An aspartate near the C terminus of the target, a DUF4248 domain-containing protein from a Bacteroidales bacterium, lay in a loop beside a largely helical site. The starting antibody Fv hydrogen-bonded to it through CDR-H1 and CDR-H3.

Target sequence: MVKKGKLLPSALNLSYVWLLFLKKSMEKKFETRTFGFGELAQLYFPHVTKSSASRMFGIWINSSSELTKKLTKLDWKKRQRYFTPKQVKTLIGHFDPPY

Starting Fv: VH: QVQLQQSDAELVKPGASVKISCKASGYNFLFYNMHWAKQKPEQGLEWIGYIDPFNGIIKYNEKFKGKATLTADKSSSTAYMQLNSLTSEDSAVYFCKRGIYDHWGQGTTLTVSS VL: DIQMTQSPASLSVSVGETVTITCRASENILILVAWYQQKQGKSPQLLVYAEDLLADGVPSRFSGSGSGTQYSLKINSLQSEDFGSYYCQHGFSAPFTFGGGTRLEIK

Folding the sequences together gives this model.
Amino acid sequence: MVKKGKLLPSALNLSYVWLLFLKKSMEKKFETRTFGFGELAQLYFPHVTKSSASRMFGIWINSSSELTKKLTKLDWKKRQRYFTPKQVKTLIGHFDPPY
Amino acid sequence: QVQLQQSDAELVKPGASVKISCKASGYNFLFYNMHWAKQKPEQGLEWIGYIDPFNGIIKYNEKFKGKATLTADKSSSTAYMQLNSLTSEDSAVYFCKRGIYDHWGQGTTLTVSS
Amino acid sequence: DIQMTQSPASLSVSVGETVTITCRASENILILVAWYQQKQGKSPQLLVYAEDLLADGVPSRFSGSGSGTQYSLKINSLQSEDFGSYYCQHGFSAPFTFGGGTRLEIK
Repeated sequence: MVKKGKLLPSALNLSYVWLLFLKKSMEKKFETRTFGFGELAQLYFPHVTKSSASRMFGIWINSSSELTKKLTKLDWKKRQRYFTPKQVKTLIGHFDPPY
Repeated sequence: QVQLQQSDAELVKPGASVKISCKASGYNFLFYNMHWAKQKPEQGLEWIGYIDPFNGIIKYNEKFKGKATLTADKSSSTAYMQLNSLTSEDSAVYFCKRGIYDHWGQGTTLTVSS
Repeated sequence: DIQMTQSPASLSVSVGETVTITCRASENILILVAWYQQKQGKSPQLLVYAEDLLADGVPSRFSGSGSGTQYSLKINSLQSEDFGSYYCQHGFSAPFTFGGGTRLEIK
């Protein structure tokens, strides 16, 4: 959480990486594409290990009953390691951009 | 459950300052940015800025730099917007909102009148 | 800054009709768009976000679509409670600007 608000060189690199991730995840017709939980978590928590980012992101998601309801309607399971494109869309639409 | 309760309407004189509050409940205040928007009666919505209540980092719309000052109090889960050097152009309804999209406070009407 | 050009500015229609409101962004906003309904004297209420996701409690007669720089809100079979003002907003990068609004009035 604390890492998200910095205007350091790593914050600039995160914005670029996040934009590339969004472009890739928004490709239609890529029906077999899965999106890693840790991959997305590191966009929001870029200054910790993937394992730590995943734990923090999980806490973030599970603290919101409104978000978990939305994800559950999309067949999300707790401790799920991968997200569908629609679940990713729900997450990026729920939280502010990390940059 | 998520609720943003704003302070009451204000009637103030030109040149004064006002501080509008937005008390958050039903969610973790530190996990979301608090945004502010302005709406004049016959005009559209303008985005003012946000504050990250966890670390105090603020983004302003350039139009509102110097006019608006955003703060947050973690202990009371309350965000504040101070408006300085008020003129009639500042008369509007001001909203707080959690994040870019959802949830909105009820609005605070500011009237600047001599 | 990204500008959101919303059209039409006003629209007079009858109950049961289908309405489309559009927003054009000055830059690619990668589906990061939201649509709001505002009744007179009330706060805006989220209808659609991330291009096509309905907010909780929003009737299925509302739908969003678009990509790149062009986005639309569609209202099928308009109901009497749907009259009011509508706004788009992008969520791509600060400043998170709004469209100019669309007043939807009963004919």

All structures and binding effects described here were predicted by computation, and none was measured at the bench. Numbering ran sequentially along each chain, without an antibody scheme. Each design was made from and compared with the best so far, called the parent.

The first design combined heavy-chain G99H with light-chain I31E/Y49D/D52Y, and predicted affinity fell sharply. Light-chain E31 and D49 formed salt bridges with target K89 and K70, respectively, but D49 also brought negative charge close to target E66. Light-chain D52Y removed an existing bridge to K89, and in the shifted pose heavy-chain R98 and H103 lost their bonds to E66. The new charge pairs apparently could not offset these costs.

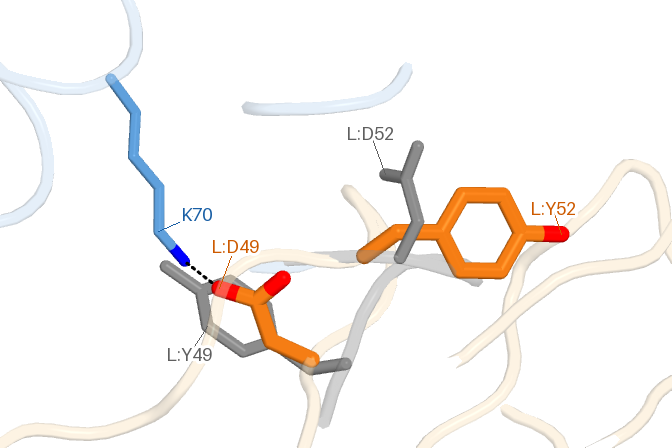
Light-chain Y49D/D52Y near target K70, with the old binder overlaid on the new pose, old side chains gray, new ones orange and target residues blue. These views use one predicted model apiece and draw its polar contacts as dashes; a bond that most other predictions lack is treated as absent in the text.

Heavy-chain F31Y/I57V/I100V with light-chain F92Y underperformed in silico. Although conservative, the replacements thinned the interface: heavy-chain Y31 lacked the backbone hydrogen bond to target W60, heavy-chain V100 no longer reached target P97, and light-chain Y92 lacked the backbone bond to target Y99. Their individual costs could not be separated.

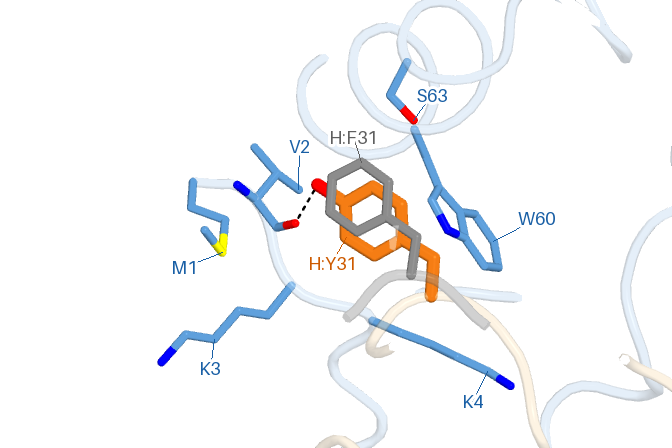
Heavy-chain F31Y beside target M1, W60 and S63.

With light-chain I31L alone, the modelled interface deteriorated. Isoleucine at this CDR-L1 position had rested against target M26 and K89, whereas leucine kept only K89. The pose moved, and despite some new contacts elsewhere, light-chain Y49 lost its hold on target K70 and G93. Because the two side chains are isomers, branching probably mattered more than size.

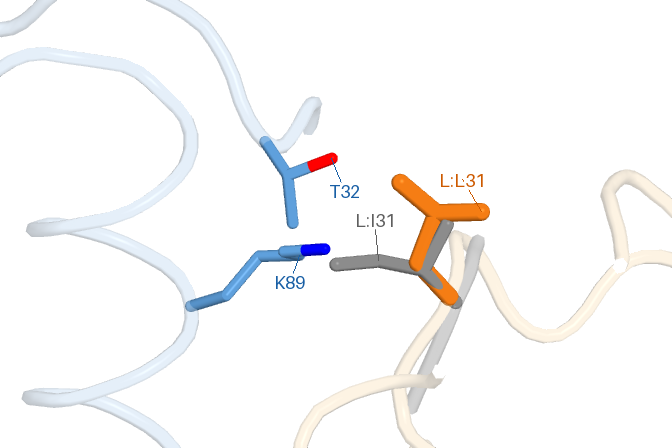
Light-chain I31L near target T32 and K89, with the old binder overlaid on the new pose.

Predicted affinity fell when heavy-chain I100V was joined to light-chain I31F/L53M/F92Y. The ring of light-chain F31 added contacts with target F30 and I92, and light-chain Y92 hydrogen-bonded to target K23. However, heavy-chain V100 lost its packing against target D96 and P97, and hydrogen bonds to target W60 and K70 disappeared elsewhere. Any benefit from the aromatic replacements was apparently outweighed.

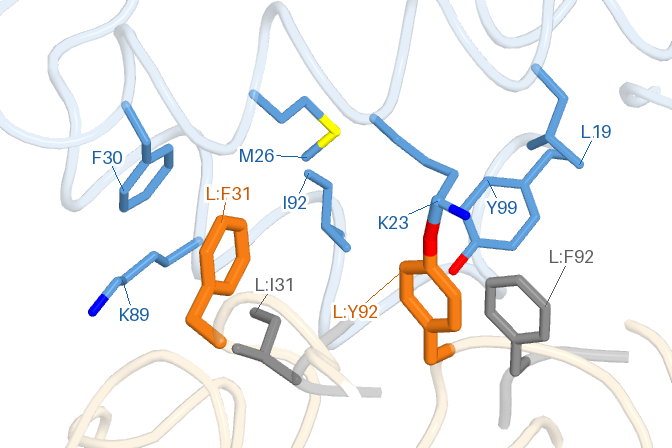
Light-chain I31F/F92Y among target K23, M26, F30, K89, I92 and Y99.

Heavy-chain I57V left predicted affinity essentially unchanged. This CDR-H2 isoleucine had only grazed target G5 and K6, so little seemed to be at stake when the shorter valine drew out of contact. The parent was retained.

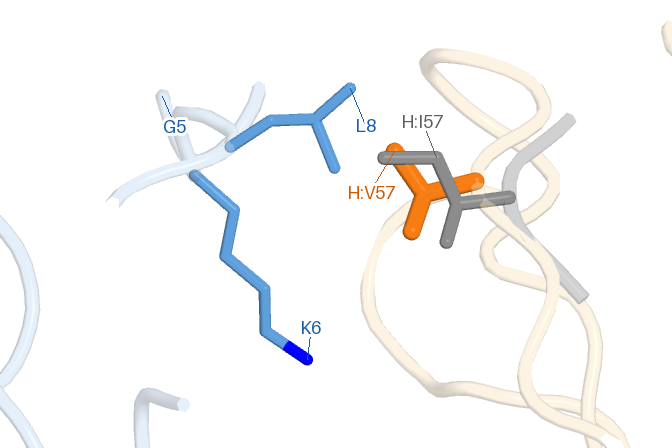
Heavy-chain I57V near target G5, K6 and L8.

A design carrying heavy-chain F54V performed on a par with the parent in silico. The CDR-H2 phenylalanine had lain against target M1, while valine found no lasting partner, and heavy-chain F31 also left M1. Contact with the target's N terminus therefore appeared dispensable, and the starting Fv remained the parent.

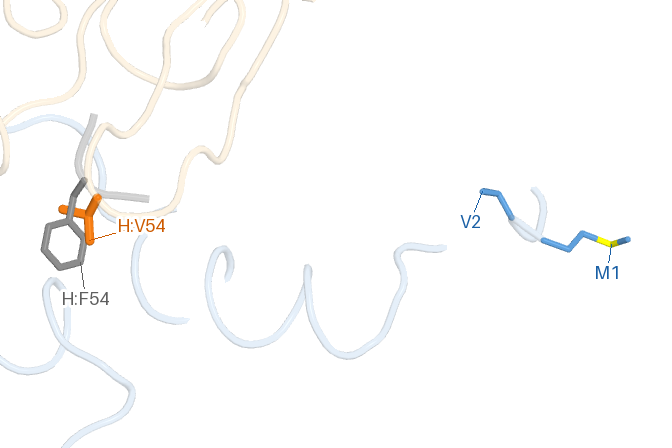
Heavy-chain F54V beside target M1 and V2.

Heavy-chain N33R raised predicted affinity. Asparagine in CDR-H1 had offered target D96, the C-terminal loop's aspartate, a neutral hydrogen bond. Arginine formed a salt bridge with it and was long enough to hydrogen-bond to the backbone of target P97. The pose shifted, costing heavy-chain F31 its backbone bond to target W60 but settling heavy-chain F54 against target F45, M56 and W60. Charge pairing and this hydrophobic contact plausibly both contributed, and the design became the parent.

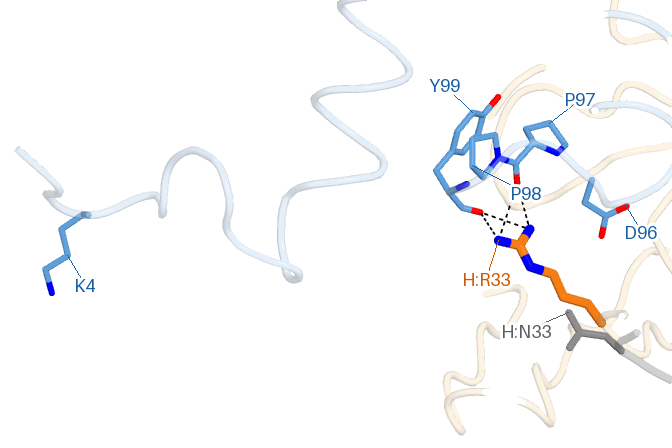
Heavy-chain N33R with target D96, P97, P98 and Y99.

On this background, heavy-chain I100V caused a large fall in predicted affinity. Like isoleucine, valine touched target D96 and bonded to it through the backbone, so the local contacts did not explain the result. Losses appeared elsewhere, at target W60, K89 and K23, suggesting that this CDR-H3 side chain helped seat the whole Fv.

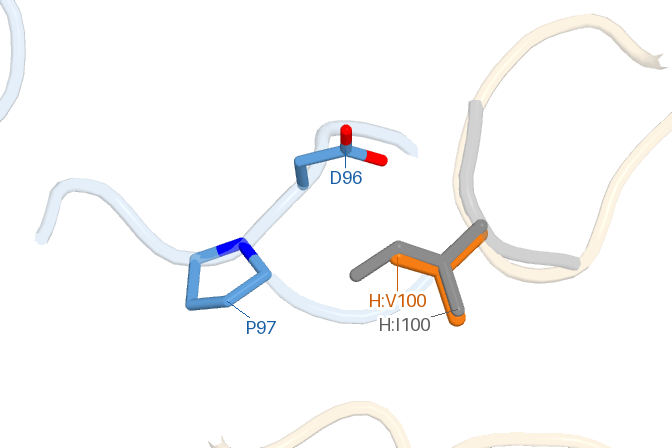
Heavy-chain I100V beside target D96 and P97.

The heavy-chain R98F design underperformed by a wide margin in silico. Arginine in CDR-H3 had formed a salt bridge with target E66, whereas phenylalanine made no stable contact. Removing the positive charge probably also left E66 less shielded from acidic binder residues, including light-chain D56, which now lay close to it. Heavy-chain F54 meanwhile slipped away from target F45 and W60.

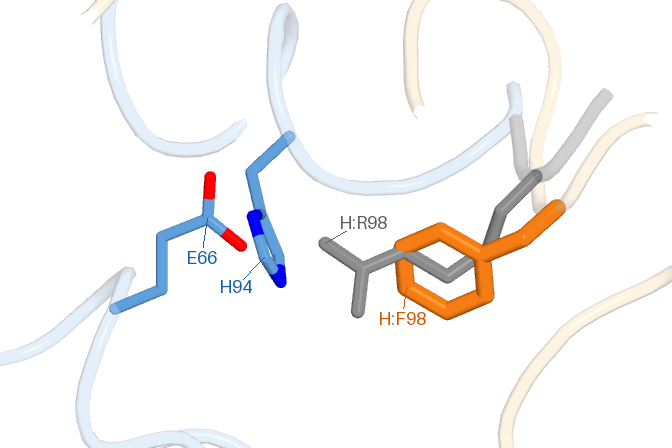
Heavy-chain R98F near target E66 and H94.

Heavy-chain F31H/Y101F and light-chain I31F/A94P were introduced together, and the modelled interface improved. Heavy-chain H31 gave up contact with target I59 and S63 but hydrogen-bonded to W60 while still lying against it, as a polar ring can. Light-chain F31 extended beyond target K89 to the hydrophobic F30 and I92. Heavy-chain F101 loosened its contact with target G93, and light-chain P94 only brushed target S10 and L14. The two position-31 replacements offered the likeliest explanation, although neither was isolated. All four were carried forward.

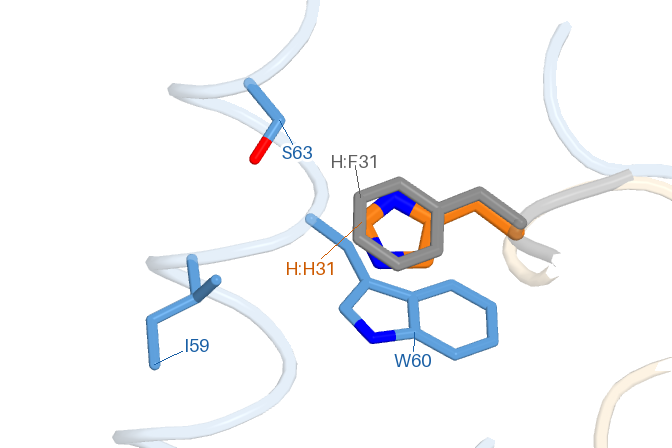
Heavy-chain F31H with target I59, W60 and S63.

Predicted affinity fell steeply with heavy-chain H31I/R33P/F54I and light-chain F31I. The complex could not be modelled reliably, so the new contacts were unknown. The replacements removed the side chains that had paired with target D96 and covered the patches around target W60 and F30, and proline may also have distorted CDR-H1.

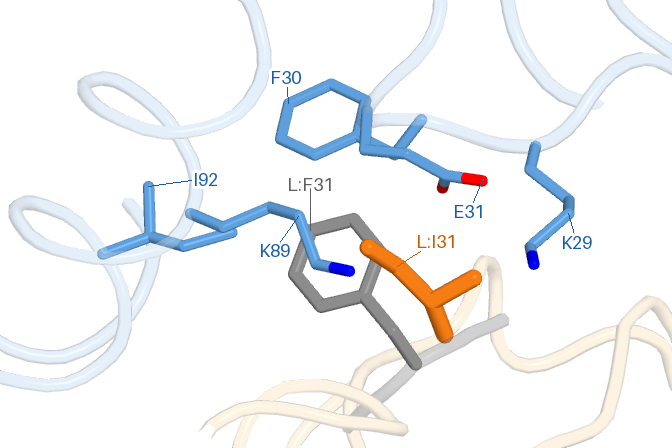
Light-chain F31I with target F30, K89 and I92.

Light-chain L53M made no appreciable difference in silico and was not kept. Leucine in CDR-L2 had touched target K86, K89 and T90, and methionine retained the lysines while losing T90. Either nonpolar side chain seemed adequate to lie along the aliphatic part of those lysines.

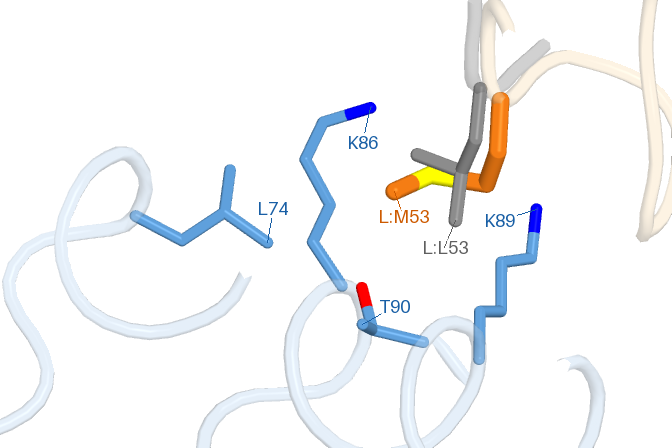
Light-chain L53M near target L74, K86, K89 and T90.

After heavy-chain F54Y, predicted affinity held about steady. Tyrosine stayed against target F45 and W60 but lost M56, and its hydroxyl gained no hydrogen bond to the target. The shared aromatic ring probably did much the same work, and the parent kept phenylalanine.

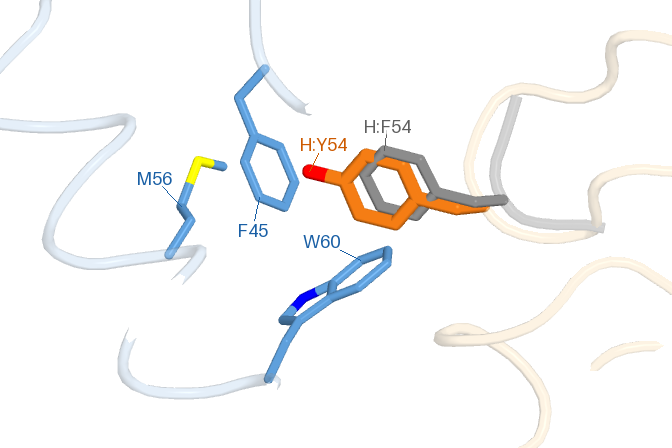
Heavy-chain F54Y beside target F45, M56 and W60.

Heavy-chain H31F/R33N/F54I/F101Y, which restored three starting residues, underperformed the parent in silico. Heavy-chain N33 reduced the salt bridge with target D96 to a hydrogen bond, heavy-chain F31 lacked histidine's bond to target W60, and heavy-chain I54 disengaged from the hydrophobic patch. Heavy-chain Y101 regained closer contact with target G93. The result agreed with the earlier benefit of arginine, without isolating it again.

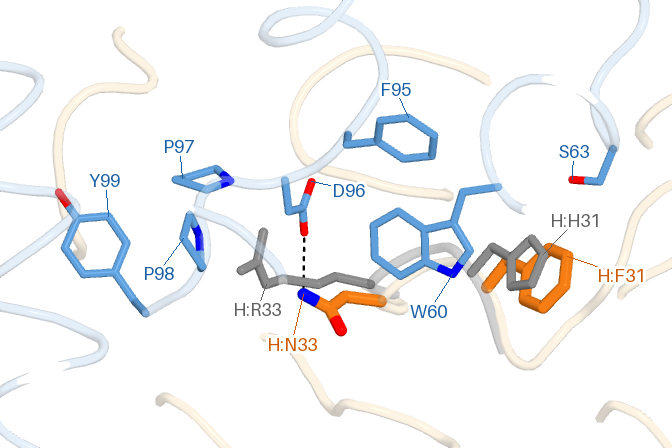
Heavy-chain H31F/R33N with target W60, S63, D96, P97 and Y99.

The modelled interface deteriorated with heavy-chain Y32Q/R98Y and light-chain F31L/A50S. Heavy-chain Q32 and light-chain S50 added hydrogen bonds to the target backbone at H94 and K89, respectively. In exchange, Q32 lost tyrosine's contact with target F95, heavy-chain Y98 could not form the salt bridge to target E66, and light-chain L31 left target F30, K89 and I92 for M26. The extra hydrogen bonds appeared to be a poor trade for a charge pair and aromatic packing.

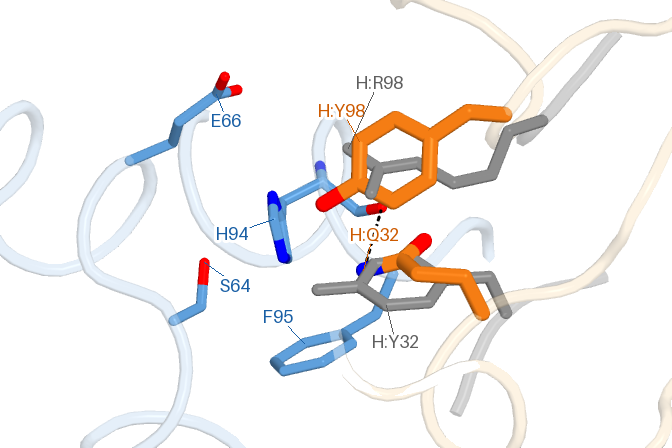
Heavy-chain Y32Q/R98Y near target S64, E66, H94 and F95.

The best design overall carried heavy-chain F31H/N33R/Y101F and light-chain I31F/A94P. It far outperformed the starting Fv in silico, and its interface was predicted with confidence.

Final Fv: VH: QVQLQQSDAELVKPGASVKISCKASGYNFLHYRMHWAKQKPEQGLEWIGYIDPFNGIIKYNEKFKGKATLTADKSSSTAYMQLNSLTSEDSAVYFCKRGIFDHWGQGTTLTVSS VL: DIQMTQSPASLSVSVGETVTITCRASENILFLVAWYQQKQGKSPQLLVYAEDLLADGVPSRFSGSGSGTQYSLKINSLQSEDFGSYYCQHGFSPPFTFGGGTRLEIK

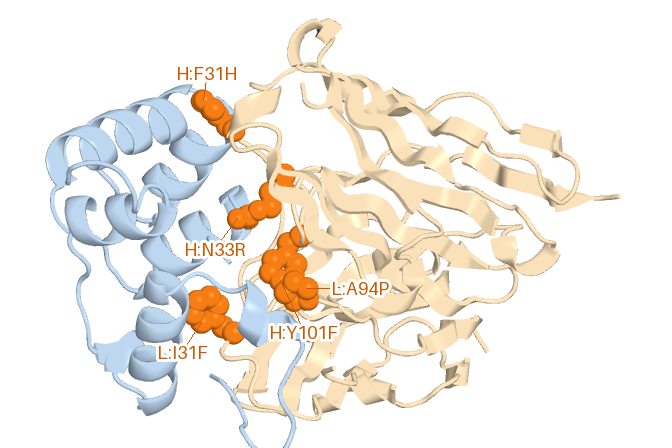
The whole final complex, with the target pale blue, the binder pale orange and side chains that differ from the start as orange spheres.

Taken together, the predictions favored a binder that met the target's acidic residues with arginines, at heavy-chain 33 for D96 and heavy-chain 98 for E66, and kept isoleucine at heavy-chain 100. Single replacements supported each of these choices. With less direct support, they favored histidine at heavy-chain 31 beside target W60, phenylalanine or tyrosine at heavy-chain 54 against target F45 and W60, and phenylalanine at light-chain 31 against target F30 and I92. Heavy-chain Y32 remained against target H94 and F95, and acidic light-chain E51 and D52 remained paired with target K89, while light-chain 53 accepted leucine or methionine. The clearest changes to avoid were an uncharged aromatic at heavy-chain 98, valine at heavy-chain 100 and leucine at light-chain 31. Combined replacements also cautioned against proline at heavy-chain 33 and additional negative charge near target E66.